Reshaping a minibinder for a NIPSNAP family protein

The starting design is a 65-residue minibinder with two helices and two short strands, and the model cannot place it on its target with any certainty. That target is a NIPSNAP family protein from Actinomycetes, possibly a single domain of it. All structures and binding effects here are computed predictions rather than laboratory measurements.

Target sequence: MITCVVEYVIDPSKIDAFERFGRRWMELVDLHGGTHHGYFLPAEGASDKALALFSFPSLAAYEEYRGLFGTDPGFIEADRIRDESGCVLRHERTFMRPMLPVRPEQ

Starting binder sequence: DFDAEELTDEELESYAIGLGFAVELFEQGRIDRLLAPADGIPYSDYDTARRHYDEVIAVARRRAQ

In silico complex, binder last:
Amino acid sequence: MITCVVEYVIDPSKIDAFERFGRRWMELVDLHGGTHHGYFLPAEGASDKALALFSFPSLAAYEEYRGLFGTDPGFIEADRIRDESGCVLRHERTFMRPMLPVRPEQ
Amino acid sequence: DFDAEELTDEELESYAIGLGFAVELFEQGRIDRLLAPADGIPYSDYDTARRHYDEVIAVARRRAQ
Repeated sequence: MITCVVEYVIDPSKIDAFERFGRRWMELVDLHGGTHHGYFLPAEGASDKALALFSFPSLAAYEEYRGLFGTDPGFIEADRIRDESGCVLRHERTFMRPMLPVRPEQ
Repeated sequence: DFDAEELTDEELESYAIGLGFAVELFEQGRIDRLLAPADGIPYSDYDTARRHYDEVIAVARRRAQ
């Protein structure tokens, strides 16, 4: 199991577009072999930071999912929401192994 | 309508990741809202996230025995 943490810097005036982008992206991750854990939106007024977390069984599975970005109509639509609105100013991805309080039987 | 007992072991791990992070951020005051998947666990507020996290962890602990 590998978890991708995406740190976003957003334009706070474009939060509605960011939410539309995030909701669409959550659907796409689930459709294509991942599990999205949600978008974490800033609590205080002028904060421009958001987080997203999603997981894949392996880096290989993540790489297969990444291969869809230029060709899958859903990802192209989600990219258009982001790009036309300008809601995301920058982002950074970090891949981590989760460590949980307890692990279910495998 | 949420029932952690119906989750697979993989689903429990995934929900534990998301819910654990959400609970921590809510308690630190860093978020007041979470966008969760429409068909996923409804945890858009702290009380819901806390309750569902505790349920997921309790089931995971029983299955790990």

Each trial makes one or more substitutions in the binder and is compared with the running best, which at first is the starting design.

Trial 1 swaps in L34Q+A64E, which is predicted to leave the binder weaker. Position 34 lies in the first strand and position 64 near the end of the second helix. Both become polar, but with no reliable placement before or after, contacts cannot explain the decline or assign it to either substitution. The starting design stays.

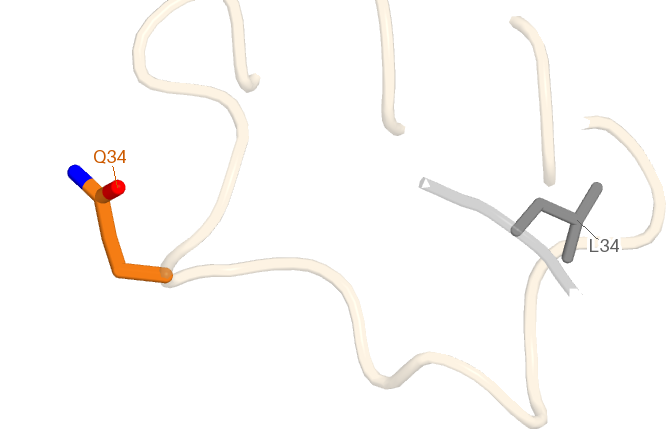
L34Q with the old binder laid onto the new pose, the old side chain gray and the new one orange; target residues are blue in close-ups, but none is near enough here. These views use one predicted model apiece and draw its polar contacts as dashes; the discussion ignores those that don't recur across predictions.

Under L34F, in trial 2, predicted affinity goes up sharply. Where the leucine version has no settled position, the new phenylalanine rests against target G38 and F40. Glycine has no side chain, so it leaves an open patch on the target's strand, and a flat ring can plausibly cover that patch while meeting the neighbouring aromatic residue. L34F becomes the running best.

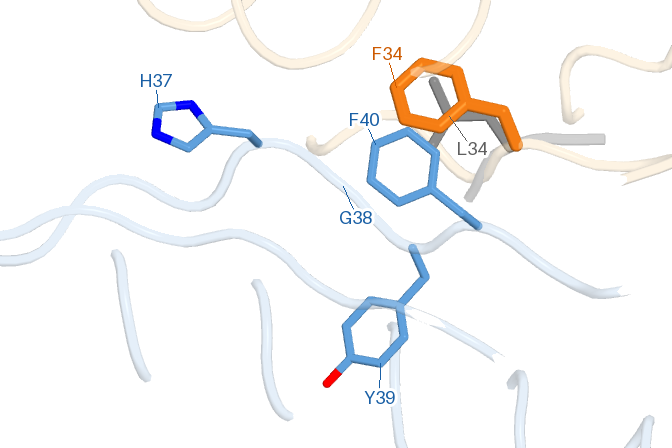
L34F beside target H37, G38, Y39 and F40.

Per the model, I31R in trial 3 probably impairs recognition severely. Binder I31, in the loop before the first strand, lies against target F40 and L41. With arginine there, the complex no longer has a dependable arrangement. A long, charged side chain is likely a poor replacement on this hydrophobic surface, and isoleucine stays.

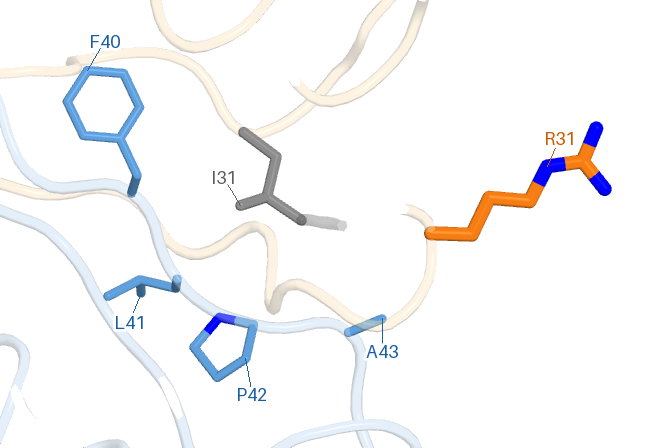
I31R laid onto the earlier design's pose, with target F40, L41, P42 and A43.

Swapping in A60I in trial 4 is expected to make a stronger binder. Neither alanine nor isoleucine at this second-helix position keeps a consistent contact with the target, so the interface offers no direct explanation. The larger hydrophobic side chain might improve the binder's own packing. A60I is carried forward.

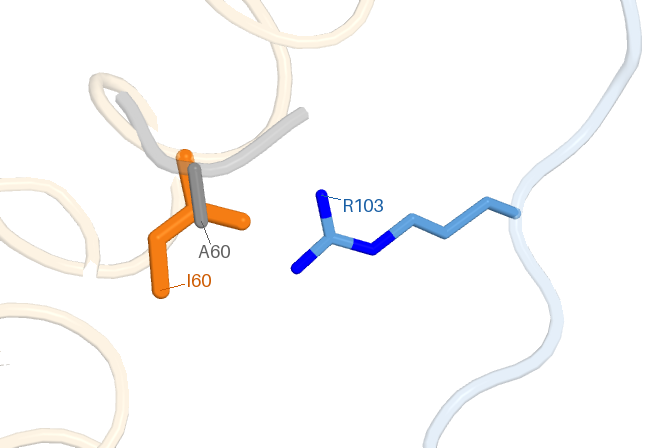
A60I near target R103.

With D1S+D32A+P42T in trial 5, computed affinity rises. Binder position 1 has no lasting target contact as either residue. Position 32 keeps its backbone hydrogen bond to target L41 and its contact with target A43. In the binder's second strand, P42 only grazes target R23, whereas T42 hydrogen bonds to it. That bond could help, as could shedding two negative charges, but the effects cannot be separated. All three substitutions join the running best.

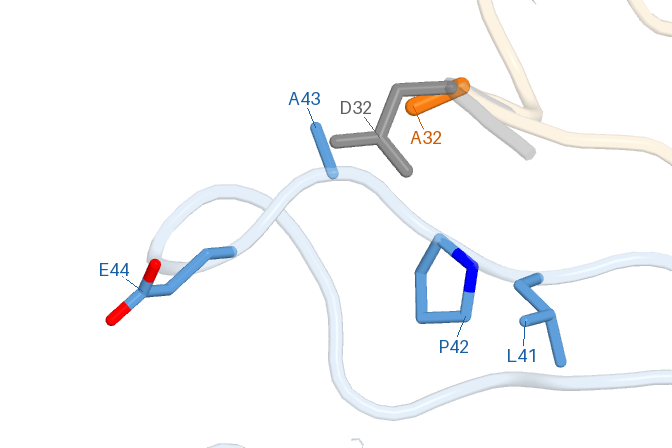
D32A with target L41, P42, A43 and E44.

The model suggests that F21L+I57L, in trial 6, probably leaves recognition intact. In the first helix, leucine at 21 meets target F40 and L53 just as phenylalanine does, so these contacts seem not to need a ring. In the second helix, position 57 goes from no regular contact to brushing target P101. With no clear gain, neither substitution is adopted here.

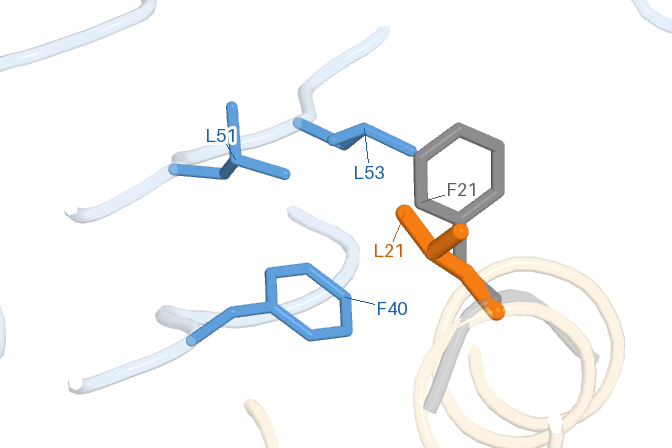
F21L with target F40, L51 and L53.

Trial 7 introduces L25K, which is predicted to leave the binder much weaker. Binder L25, in the first helix, presses against target F40. Lysine gives up that contact and only skims target L51, and a new contact between binder E13 and target L100 does not compensate. The likely cost is trading a hydrophobic partner of F40 for a charged group that prefers water. Leucine stays.

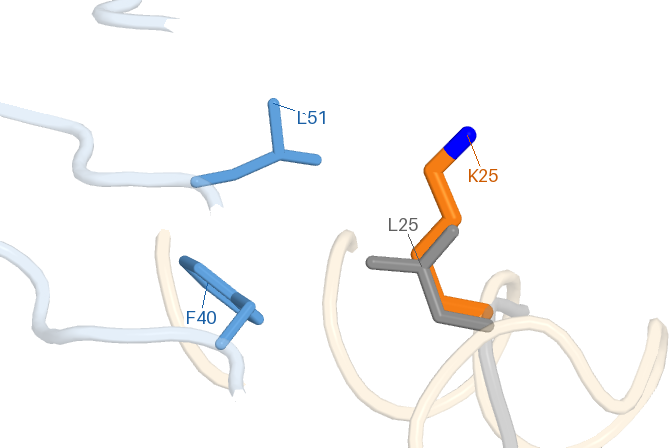
L25K with target F40 and L51.

Under Y15A+F21L, in trial 8, modelled affinity goes up. Position 15, in the first helix, makes no sustained target contact before or after, and position 21 again keeps target F40 and L53. Elsewhere, binder P37 gains a contact with target M26. The neutral result in trial 6 hints that Y15A matters, perhaps by changing how the binder settles, but neither substitution is tested alone. Both are carried forward.

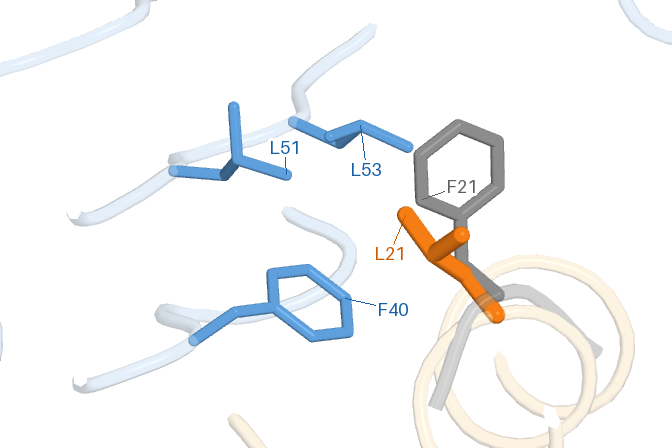
F21L alongside target F40, L51 and L53.

Per the model, I57L alone, in trial 9, probably leaves recognition unchanged. In the current running best, binder I57 rests on target P101, and leucine does not hold that contact. Losing it at no apparent cost suggests that this spot contributes little. The running best is unchanged.

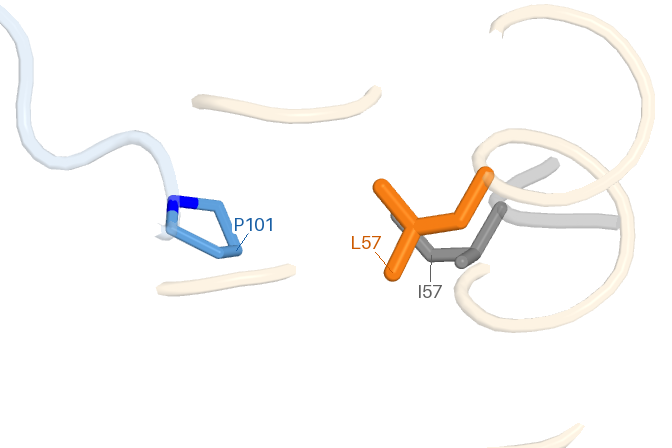
I57L near target P101.

Swapping in F34A+R61K in trial 10 is expected to weaken binding. Alanine at 34 still touches target F40 but no longer covers G38. In the second helix, lysine at 61 loses the arginine's faint contact with target V102, while binder R30 gains a backbone hydrogen bond to target A43. Given trial 2, the missing ring is the likelier cause, though R61K may contribute. Both are discarded.

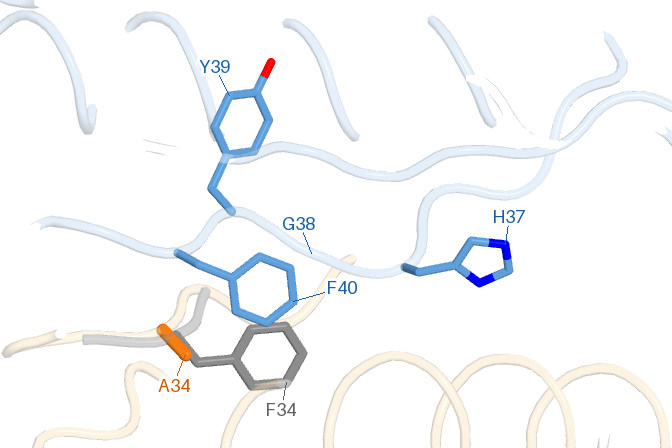
F34A with target H37, G38, Y39 and F40.

With R50K in trial 11, predicted affinity holds steady. This second-helix position has no persistent target contact with either side chain, and the substitution preserves the positive charge, so little change is unsurprising. The running best keeps its arginine.

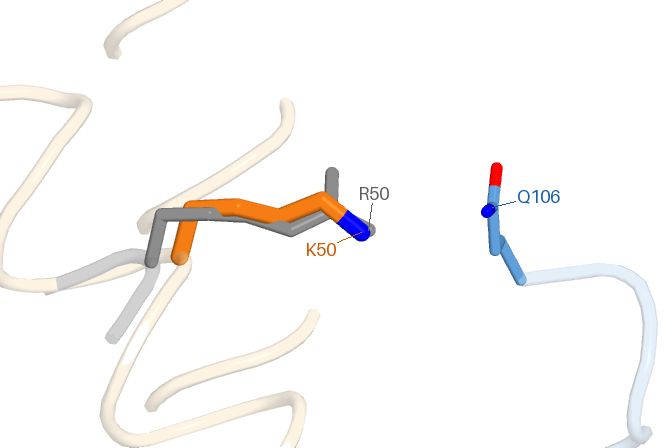
R50K near target Q106.

According to the model, F34I in trial 12 probably damages recognition badly. Isoleucine keeps the contact with target F40 but loses G38, and binder A22 loses its own contact with F40. Hydrophobicity alone is evidently not enough: of the residues tried at 34, only phenylalanine is seen covering G38. A side chain that branches close to the backbone may also disturb the neighbouring packing. F34 stays.

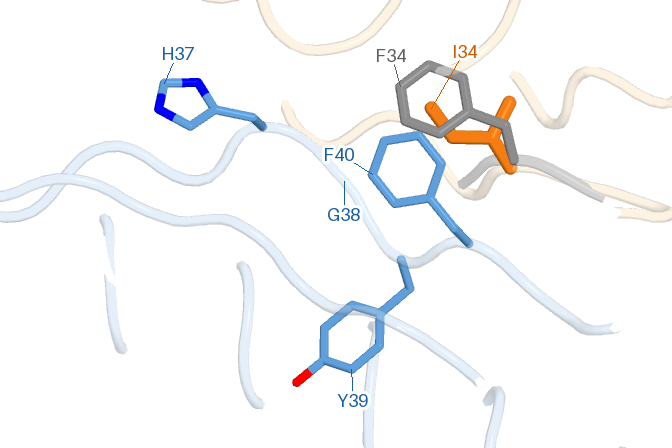
F34I with target H37, G38, Y39 and F40.

Trial 13 brings in A16T+G29A+R30A, predicted to make a far weaker binder. Beforehand, binder A16 in the first helix lightly touches target P101, loop residue G29 has no stable target contact, and binder R30 just reaches target P42. Afterwards the model cannot place the binder reliably. Such slight contacts hardly explain the loss. The loop may need glycine's backbone freedom, or threonine may suit the helix poorly, but no single cause is isolated. None of the three is kept.

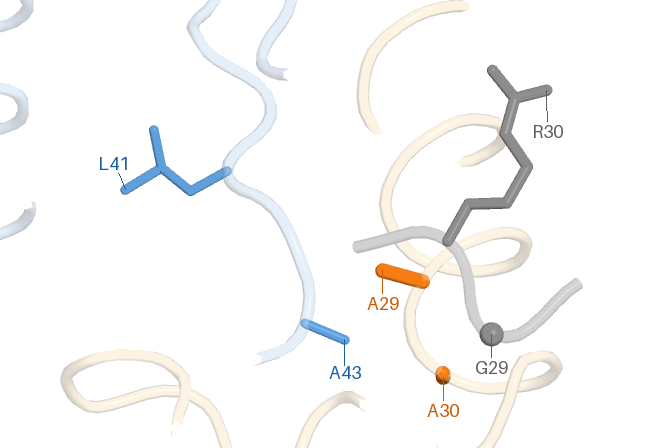
G29A and R30A laid onto the earlier design's pose, with target L41 and A43.

Under S14L+R61M, in trial 14, computed affinity goes down. Binder S14, in the first helix, hydrogen bonds to target H37 and to the backbone of target H36. Leucine has no hydroxyl to do this and leans on target T35 instead, and binder P37 loses its contact with target M26. Position 61 stays in glancing contact with target V102. The lost hydrogen bonds are a plausible cause, although R61M cannot be excluded. The pair is dropped.

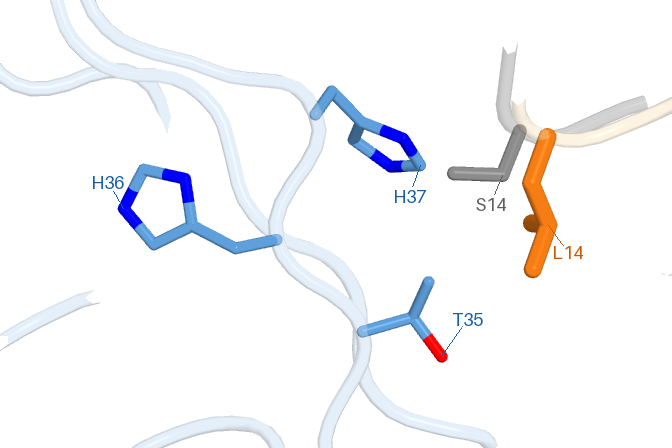
S14L with target T35, H36 and H37.

Per the model, I31M in trial 15 probably impairs recognition. Isoleucine contacts both target F40 and L41, while methionine retains only F40. The penalty is milder than with arginine, which suggests that hydrophobic character matters here and that isoleucine's compact, branched shape adds to the fit. I31 stays.

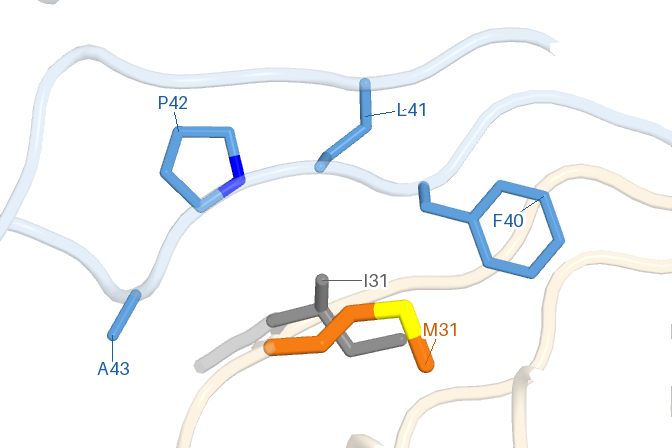
I31M with target F40, L41, P42 and A43.

Swapping in D39T+I57L in trial 16 is expected to strengthen binding. Binder loop position 39 has no consistent target contact either way, and position 57 this time rests on target P101 as either residue. Binder L35 gains a contact with target M26. Since I57L alone is neutral on this same background, the gain points to D39T or the combination, possibly through a shift in the loop. Both substitutions enter the running best.

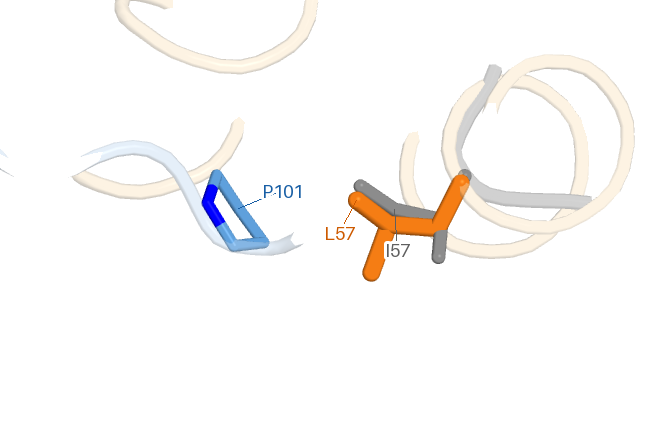
I57L beside target P101.

With A32L in trial 17, predicted affinity falls. Both side chains meet target A43, and the backbone hydrogen bond to target L41 persists, so the contacts do not explain the decline. The extra bulk may be awkward where the two strands pair. Alanine stays.

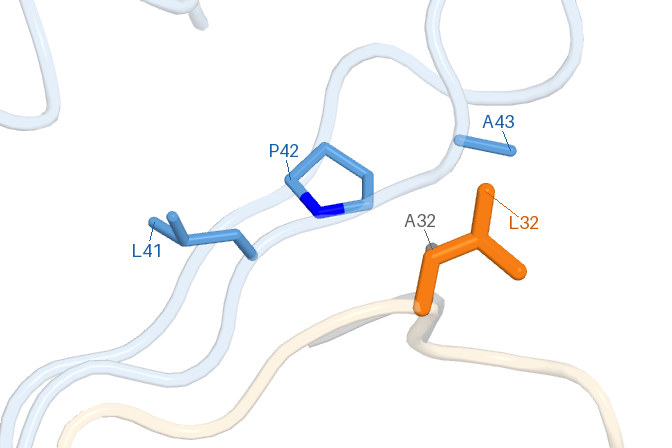
A32L with target L41, P42 and A43.

The overall best design is the one from trial 16, carrying D1S+Y15A+F21L+D32A+L34F+D39T+P42T+I57L+A60I. It is predicted to bind far better than the start, with an interface the model places confidently.

Final binder sequence: SFDAEELTDEELESAAIGLGLAVELFEQGRIARFLAPATGITYSDYDTARRHYDEVLAVIRRRAQ

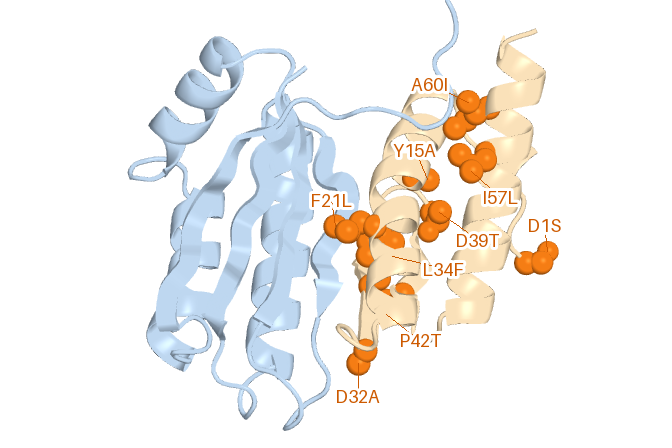
The whole final complex, with the target pale blue, the binder pale orange and the side chains that differ from the start as orange spheres.

On this target, the predictions favor a binder that pairs a strand with the target's own and surrounds target F40 with hydrophobic side chains. The backbones of binder A32 and R33 hydrogen bond to target L41, and that of binder L35 to target Y39. Between them, position 34 does best with a phenylalanine spanning target G38 and F40. Binder L21, A22, L25 and I31 complete the cluster around F40, with isoleucine preferred at 31, leucine over lysine at 25, and either leucine or phenylalanine tolerated at 21.

Around that core, the modelled interface uses a small hydroxyl side chain at binder 14 for target H36 and H37, a salt bridge from binder R33 to target E19, and a hydrogen bond from binder T42 to target R23. Binder L35 and P37 lie against target M26. Binder E13 and I17 meet target L100, and binder L57, I60, R61 and A64 line the target loop from P101 to P104. Most of these contacts are not tested individually, so their value is less certain.

The predictions argue against positive charges at binder 25 and 31, an aliphatic replacement for the ring at 34, and leucine's bulk at 32. More tentatively, since those substitutions come in groups, they favor keeping binder S14 and leaving A16, G29 and R30 as they are.